Mutating a nanobody against a Roseivirga VOC family protein

The target was a VOC family protein from Roseivirga, or possibly one domain of it. Its site combined strand residues with loops carrying both hydrophobic and polar side chains.

Target sequence: MKRAFAHLSFNGNCRAAMHFYKNCFGGELNMQTLEDMPQRHAFPPKLSQLVVHATLRSEQLILMASDLLDEPLTTGNHMSILLECQKEGEMEAIFDKLKMGGQVTRPIQKTHWGAMIGGLTDQFGNQWMLHHPLRTLTL

Starting nanobody: QVQLVESGGGLVRTGGSLRLSCAASGSIFPTAIWKWYRQAPGLQREWIATILSKKYPGYASSVEGRFTGSRENEETVYLYLNNLEPEDTAVYYCEVYDPFRGESYWGQGTQVTVSS

In silico complex, binder last:
Amino acid sequence: MKRAFAHLSFNGNCRAAMHFYKNCFGGELNMQTLEDMPQRHAFPPKLSQLVVHATLRSEQLILMASDLLDEPLTTGNHMSILLECQKEGEMEAIFDKLKMGGQVTRPIQKTHWGAMIGGLTDQFGNQWMLHHPLRTLTL
Amino acid sequence: QVQLVESGGGLVRTGGSLRLSCAASGSIFPTAIWKWYRQAPGLQREWIATILSKKYPGYASSVEGRFTGSRENEETVYLYLNNLEPEDTAVYYCEVYDPFRGESYWGQGTQVTVSS
């Protein structure tokens, strides 16, 4: 085992979700849809935008996703993705974009030790926490 | 390294049925895509089925309605061949495509022979 990655499952809206995340986080989005496959004509035309594989990639962030979940999609609050931001302005900008169409579960607030923390559920049902330490850790 | 082993081929009469299986040994990416091909003597390899997931199988028009593919688990897929005709005589191959790496793995094939 070399790395762990987040793989997000969707129920037909992966293309929209990954473009949304690109607008929130930046990076390079690479996406293979059924339309891009040689065998596309063996499937109903309404599935042409089904995402077989997508990756949003930057130096610090890799998100993988697809529409190929075998089970009915369910969402919950038992897990979230934590984003650690280097700058307060970056955290606020990402939070403001990511909350669109979703629900803020923890407004951005300072902790007693000087960090900033916020939490939300996005419009696709995925859970996010954003964190910015106010001092640079000297480790 | 991934290795694929097809099995279940054999000799069957026209109108008969067979179940082919393809089993992976080694580590494959869990969201890998399974495909079936066949190659008759003297012909190019023909794509016949793609299993994007249990929910999204797709078939070539030459076999649609007669052949059914299914994914049993992360390591094994089946291809059910029904209403076989002599034109279905071929070596049948499976492919596993890893979309994360952009790589494919192939088996050695299993012979299907349909007699009149």

Numbering ran sequentially along each chain, without an antibody scheme. All structures and binding effects were computed, not measured, and may be mistaken. Each round was built on and compared with the best design so far, called the reference. Residues belong to the nanobody unless marked as the target's.

Round 1 put isoleucine in place of Lys55, leucine in place of Tyr56, tryptophan in place of Gly58 and leucine in place of Phe100. It ranked far worse. In CDR2, Tyr56 had rested against target Leu47, Leu50 and Leu68, while Lys55 and Gly58 made only glancing contact. In CDR3, Phe100 had met target His53 and Met64. The variant could not be placed reliably, so the cause stayed unknown.

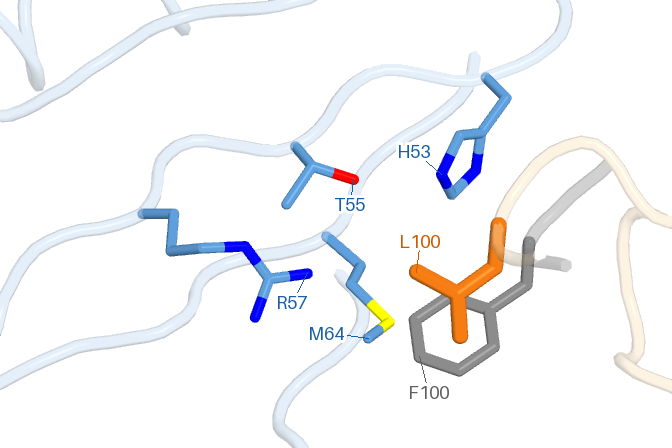
Leucine (orange) in place of Phe100 (gray), with target residues including His53 and Met64 in blue. In every panel, a dashed line is a polar contact in that particular model; a bond that most other predictions lack is treated as absent in the text.

Round 2 altered CDR2 with phenylalanine in place of Leu52, isoleucine in place of Gly58 and threonine in place of Tyr59. The calculation strongly disfavored it. Leu52 had made hydrophobic contact with target Met37 and Phe43, and the other two had grazed target Ala42. Added bulk may have crowded this loop, but there was no dependable pose to check.

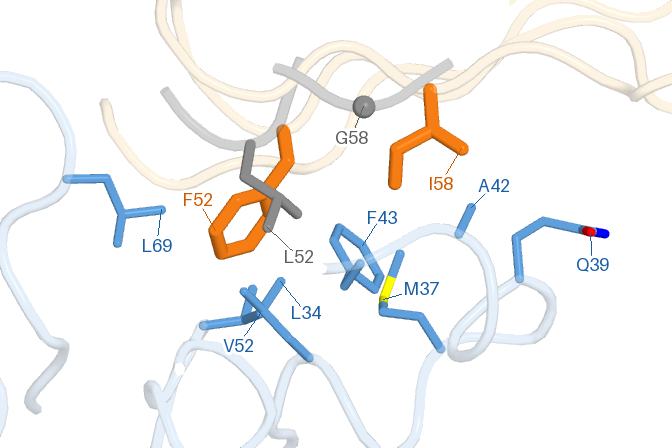
Phenylalanine in place of Leu52 and isoleucine in place of Gly58, with target Met37, Ala42 and Phe43.

Round 3, with lysine in place of Tyr56 and tyrosine in place of Phe100, was predicted to bind far more weakly. A charged lysine would be a poor partner for the target leucines around Tyr56. However, the binding geometry was uncertain, and the hydroxyl added at position 100 could also have mattered.

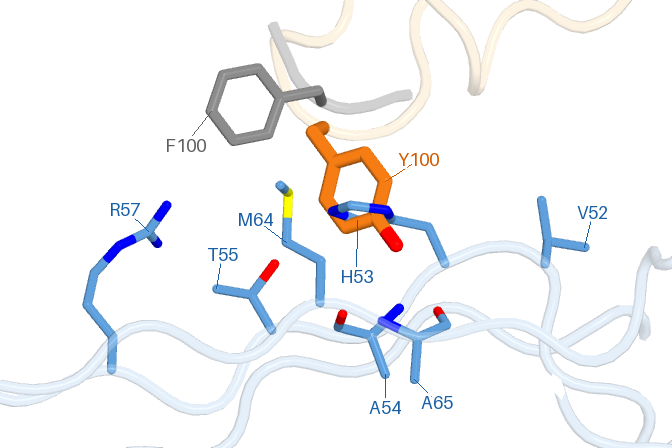
Tyrosine in place of Phe100, overlaid on the earlier pose, with target His53 and Met64.

Round 4 introduced tryptophan in place of Phe29 and asparagine in place of Thr31, both in CDR1, and arginine in place of Phe100. It ranked better and became the reference. Phe29 had lacked a steady partner, whereas Trp29 lay against target His7. Thr31 had only brushed that histidine, while the Asn31 amide could reach target Ser66 and formed a hydrogen bond. Arg100 kept the contacts with target His53 and Met64, suggesting that they did not require a ring. Elsewhere, the Lys55 backbone gained a hydrogen bond to target Asp70, and Tyr56 left target Leu50. No single mutation could be credited.

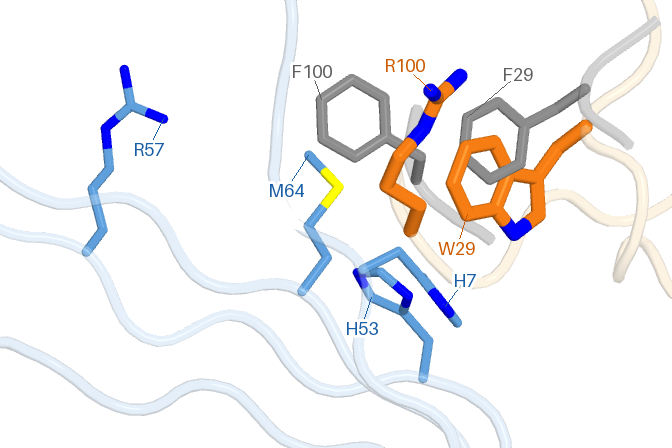
Arginine in place of Phe100 and tryptophan in place of Phe29, with target His7, His53 and Met64.

Round 5 tried lysine in place of Pro57 and leucine in place of Pro99, a pair predicted to be highly damaging. Pro57 in CDR2 had skimmed target Phe43, and Pro99 in CDR3 had sat against target Val52 and His53. Losing the prolines may have loosened both loops, though no reliable complex emerged.

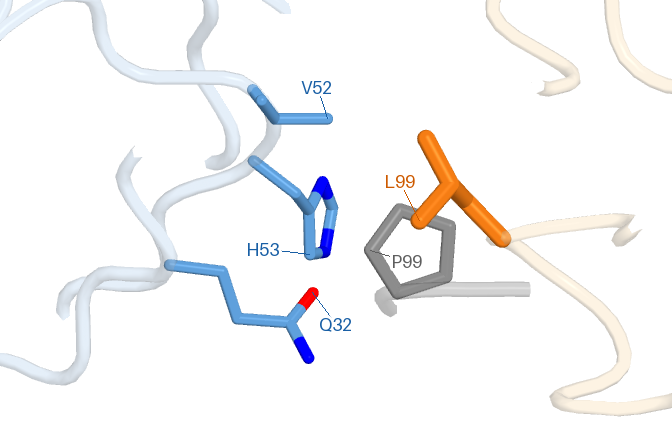
Leucine in place of Pro99, with target Gln32, Val52 and His53.

Round 6 combined phenylalanine in place of Trp29, histidine in place of Tyr97 and leucine in place of Pro99. Predicted binding was far worse. Phe29 lost target His7, and the shorter His97 in CDR3 lost the tyrosine's hydrogen bond and packing with target Gln32. Leu99 retained the proline's partners, although it may still have altered the loop.

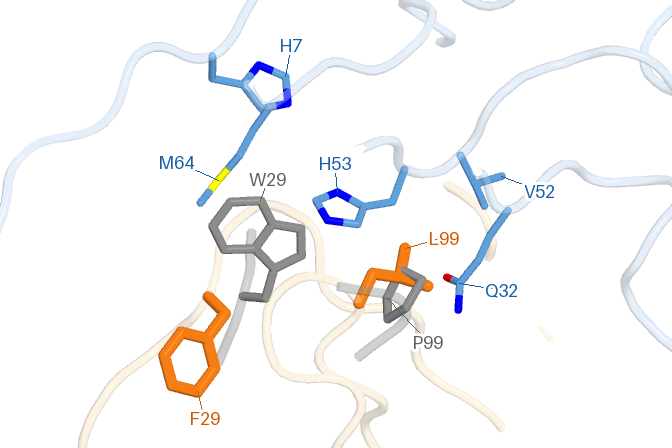
Leucine in place of Pro99 and phenylalanine in place of Trp29, with target His7, Val52 and His53.

Round 7 used phenylalanine in place of Trp29, threonine in place of Asn31, isoleucine in place of Tyr56 and phenylalanine in place of Arg100. It ranked far below the reference. Both phenylalanines found packing partners, but Thr31 lost the hydrogen bond to target Ser66. Where Tyr56 had spanned target Phe43, Leu47 and Leu69, the smaller isoleucine reached only the first.

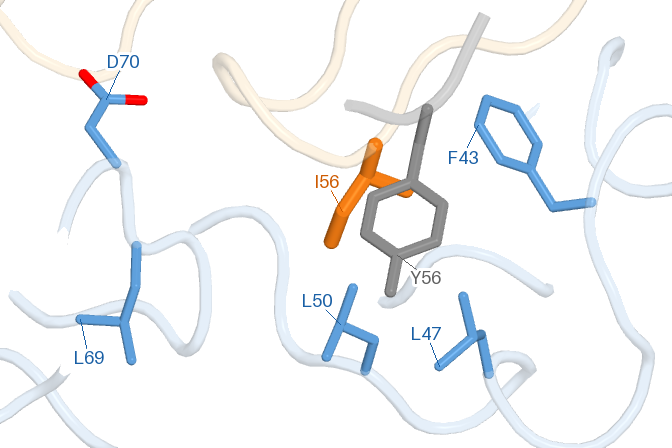
Isoleucine in place of Tyr56, with target Phe43, Leu47 and Leu69.

Round 8 brought tyrosine in place of Lys54, leucine in place of Tyr56, asparagine in place of Tyr97 and tyrosine in place of Arg100. The set was heavily disfavored by the calculation. All the replaced residues had touched the target, Lys54 through a backbone hydrogen bond to target Asp70. Without a trustworthy pose, it was unclear which contacts survived.

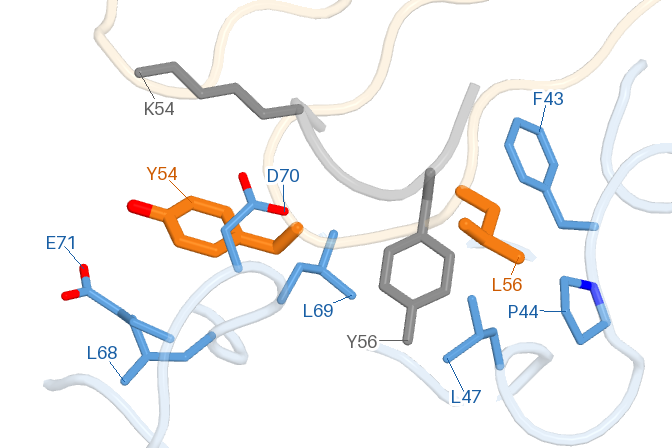
Leucine in place of Tyr56 and tyrosine in place of Lys54, overlaid on the earlier pose, with target Phe43, Leu47 and Asp70.

Round 9 put phenylalanine in place of Pro30 in CDR1 and tyrosine in place of Gly102 in CDR3. The variant was predicted to bind more tightly, and both mutations were carried forward. Neither old residue had held a steady contact. Phe30 now lay against target His7 and Tyr102 against target Gln32, while Trp29 shifted from that histidine to target Met64. The added rings probably helped by covering more of the strands.

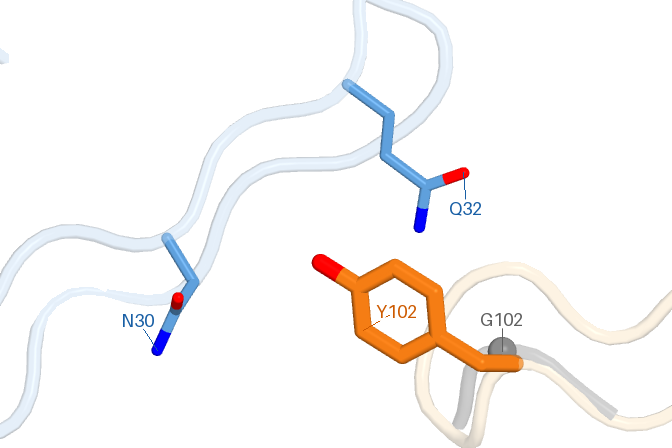
Tyrosine in place of Gly102, with target Asn30 and Gln32.

Round 10 tested isoleucine in place of Trp29, serine in place of Phe30, arginine in place of Lys35 and tyrosine in place of Ser53. It ranked far worse. The mutations removed the rings facing target Met64 and His7, and replaced the hydrogen-bond partners of target Gln39 (Lys35, CDR1) and Asp70 (Ser53, CDR2). The new pose was too uncertain to interpret.

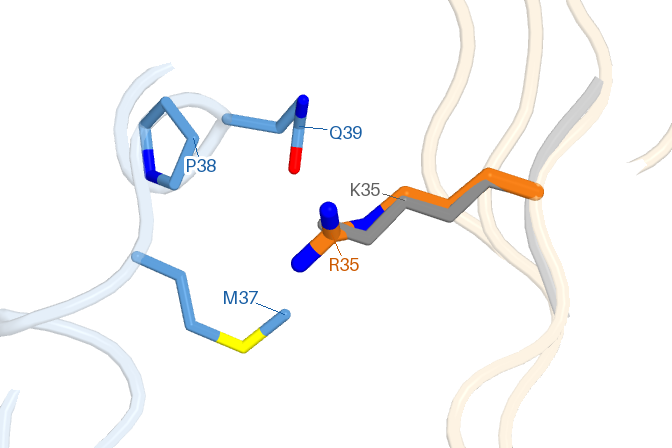
Arginine in place of Lys35, overlaid on the earlier pose, with target Met37, Pro38 and Gln39.

Round 11, with threonine in place of Asn31 and glycine in place of Tyr102, was predicted to bind worse. Thr31 touched target Leu68 but gave up the hydrogen bond to target Ser66, perhaps for lack of reach. Target Gln32 lost both the tyrosine's packing and a backbone hydrogen bond with Pro99.

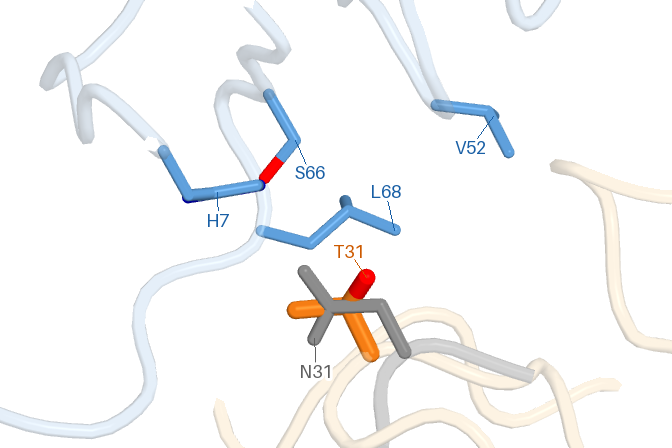
Threonine in place of Asn31, with target Ser66 and Leu68.

Round 12 introduced leucine in place of Thr50, threonine in place of Ser53, isoleucine in place of Pro57 and threonine in place of Tyr97. The calculation favored this design, which became the reference. In CDR2, Thr50 had touched only target Phe43. Leucine also reached target Met37 and Gln39, plausibly a better match for this largely hydrophobic patch. Thr53 kept the hydrogen bond to target Asp70 and, with an extra methyl group, added contact with target Leu68. Ile57 remained marginal. Hydrogen bonds from positions 97 and 99 to target Gln32 disappeared, so they were apparently dispensable in this combination.

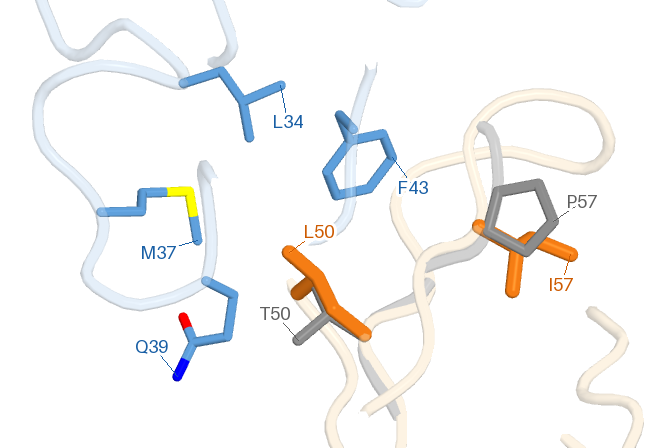
Leucine in place of Thr50 and isoleucine in place of Pro57, with target Met37, Gln39 and Phe43.

Round 13 paired tryptophan in place of Leu52 with valine in place of Thr53. Much weaker binding was predicted. Trp52 spread over target Leu34, Leu50, Val51 and Val52, where leucine had met target Val52 and Leu68. Valine, having no hydroxyl, touched target Asp70 without the hydrogen bond, and Asn31 switched from target Ser66 to the backbone of target Val52. The broader packing seemingly failed to offset these polar changes.

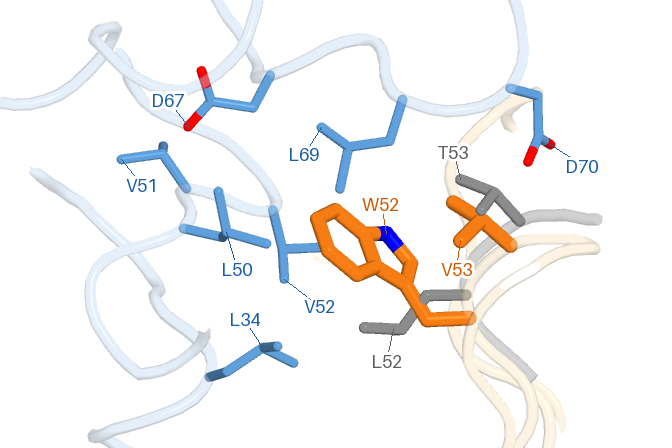
Tryptophan in place of Leu52 and valine in place of Thr53, with target Leu34, Val52 and Asp70.

Round 14 used histidine in place of Asn31, tyrosine in place of Gly58 and aspartate in place of Pro99, and ranked far worse. His31 bonded to target His7 instead of Ser66. Asp99 kept little of the proline's contact with target Val52 and His53, where its charge may have been costly to bury. Tyr58 gained target Phe43, Pro44 and Leu47, and framework Arg71 formed a salt bridge with target Asp70, but Thr53 lost its hydrogen bond to that aspartate.

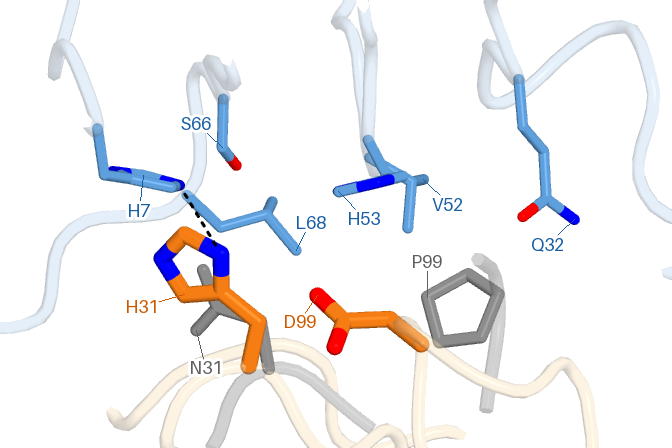
Histidine in place of Asn31 and aspartate in place of Pro99, with target His7, Val52, His53 and Ser66.

Round 15 tried phenylalanine in place of Trp29, threonine in place of Leu50, serine in place of Thr53 and lysine in place of Tyr102. Together they were predicted to be damaging. The smaller side chains covered less: Phe29 lost target Met64, Thr50 lost target Met37 and Gln39, and Ser53 lost target Leu68. Lys102 found no lasting partner, though the tyrosine had by then only grazed target Gln32.

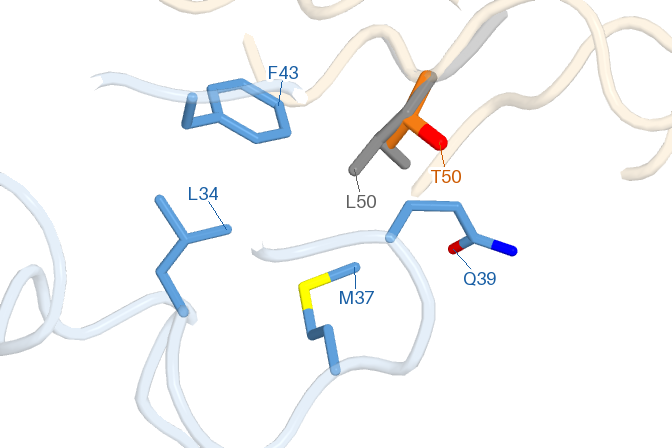
Threonine in place of Leu50, with target Met37, Gln39 and Phe43.

Round 16 combined valine in place of Thr53, phenylalanine in place of Tyr59 and methionine in place of Arg100. The calculation strongly disfavored it. Tyr59 had been peripheral, and Arg100 had leaned on target His53. Valine again removed the hydroxyl facing target Asp70, a plausible cost that the uncertain pose could not confirm.

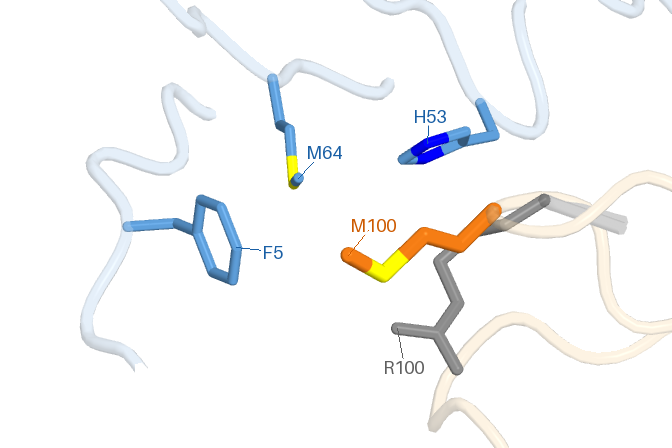
Methionine in place of Arg100, with target Phe5, His53 and Met64.

Round 17 put threonine in place of Ile33 in CDR1 and tryptophan in place of Leu50. It ranked worse. Ile33 had nestled against target Met37 and Val52, whereas the smaller, polar threonine made only faint contact. Trp50 kept the leucine's partners and added target Leu34, so position 33 was the more visible loss, although neither mutation was tested alone.

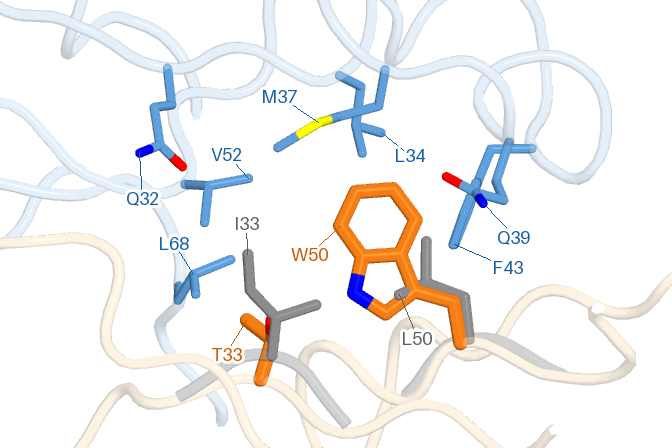
Tryptophan in place of Leu50 and threonine in place of Ile33, with target Leu34, Met37, Phe43 and Val52.

Round 18 had threonine in place of Ile33, phenylalanine in place of Leu50 and phenylalanine in place of Tyr59. It was predicted to bind far worse. Thr33 again hardly reached the target, and Phe59 had no steady contact. Phe50 lay against target Ala42 and Phe43, leaving target Met37 and Gln39, which may explain the larger drop than in round 17.

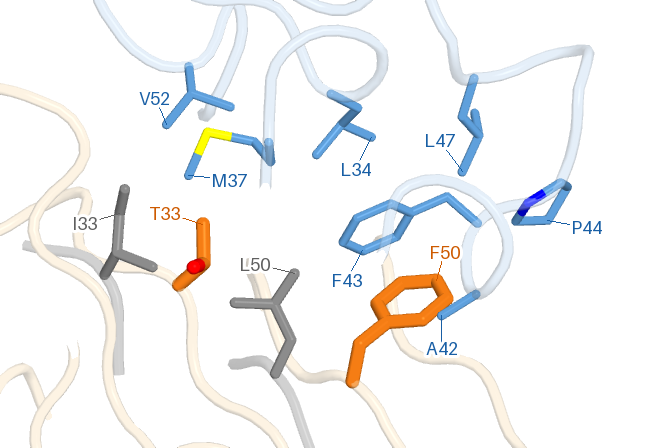
Phenylalanine in place of Leu50 and threonine in place of Ile33, with target Met37, Ala42, Phe43 and Val52.

The best design was that of round 12, which also carried the mutations of rounds 4 and 9. It ranked far better than the start, with moderate confidence in its predicted interface.

Final nanobody: QVQLVESGGGLVRTGGSLRLSCAASGSIWFNAIWKWYRQAPGLQREWIALILTKKYIGYASSVEGRFTGSRENEETVYLYLNNLEPEDTAVYYCEVTDPRRYESYWGQGTQVTVSS

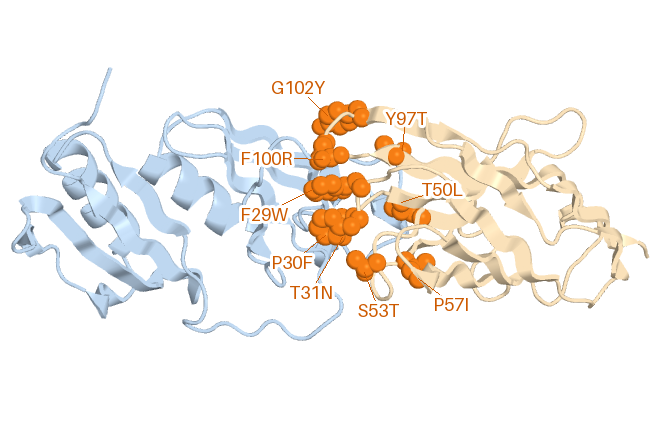
The final complex, with the target in pale blue, the nanobody in pale orange and side chains that differ from the start as orange spheres.

Overall, the predictions favored aromatic rings at nanobody positions 29 and 30 over target Met64 and His7, and aliphatic side chains at 33, 50 and 52 against target Met37, Phe43, Val52 and Leu68. They favored polar anchors around this packing: asparagine at 31 for target Ser66, and a small hydroxyl side chain at 53 for target Asp70, supported by the backbone at 54 and 55. The best design also kept Lys35 and framework Trp47 on target Gln39, Tyr56 on target Leu47 and Leu50, and Pro99 and Arg100 on target His53. Disfavored designs included those that replaced Tyr56 or Pro99, enlarged Leu52 or Gly58, made position 33 polar or removed the hydroxyl at 53. Because mutations always came in groups, each of these preferences remained an inference.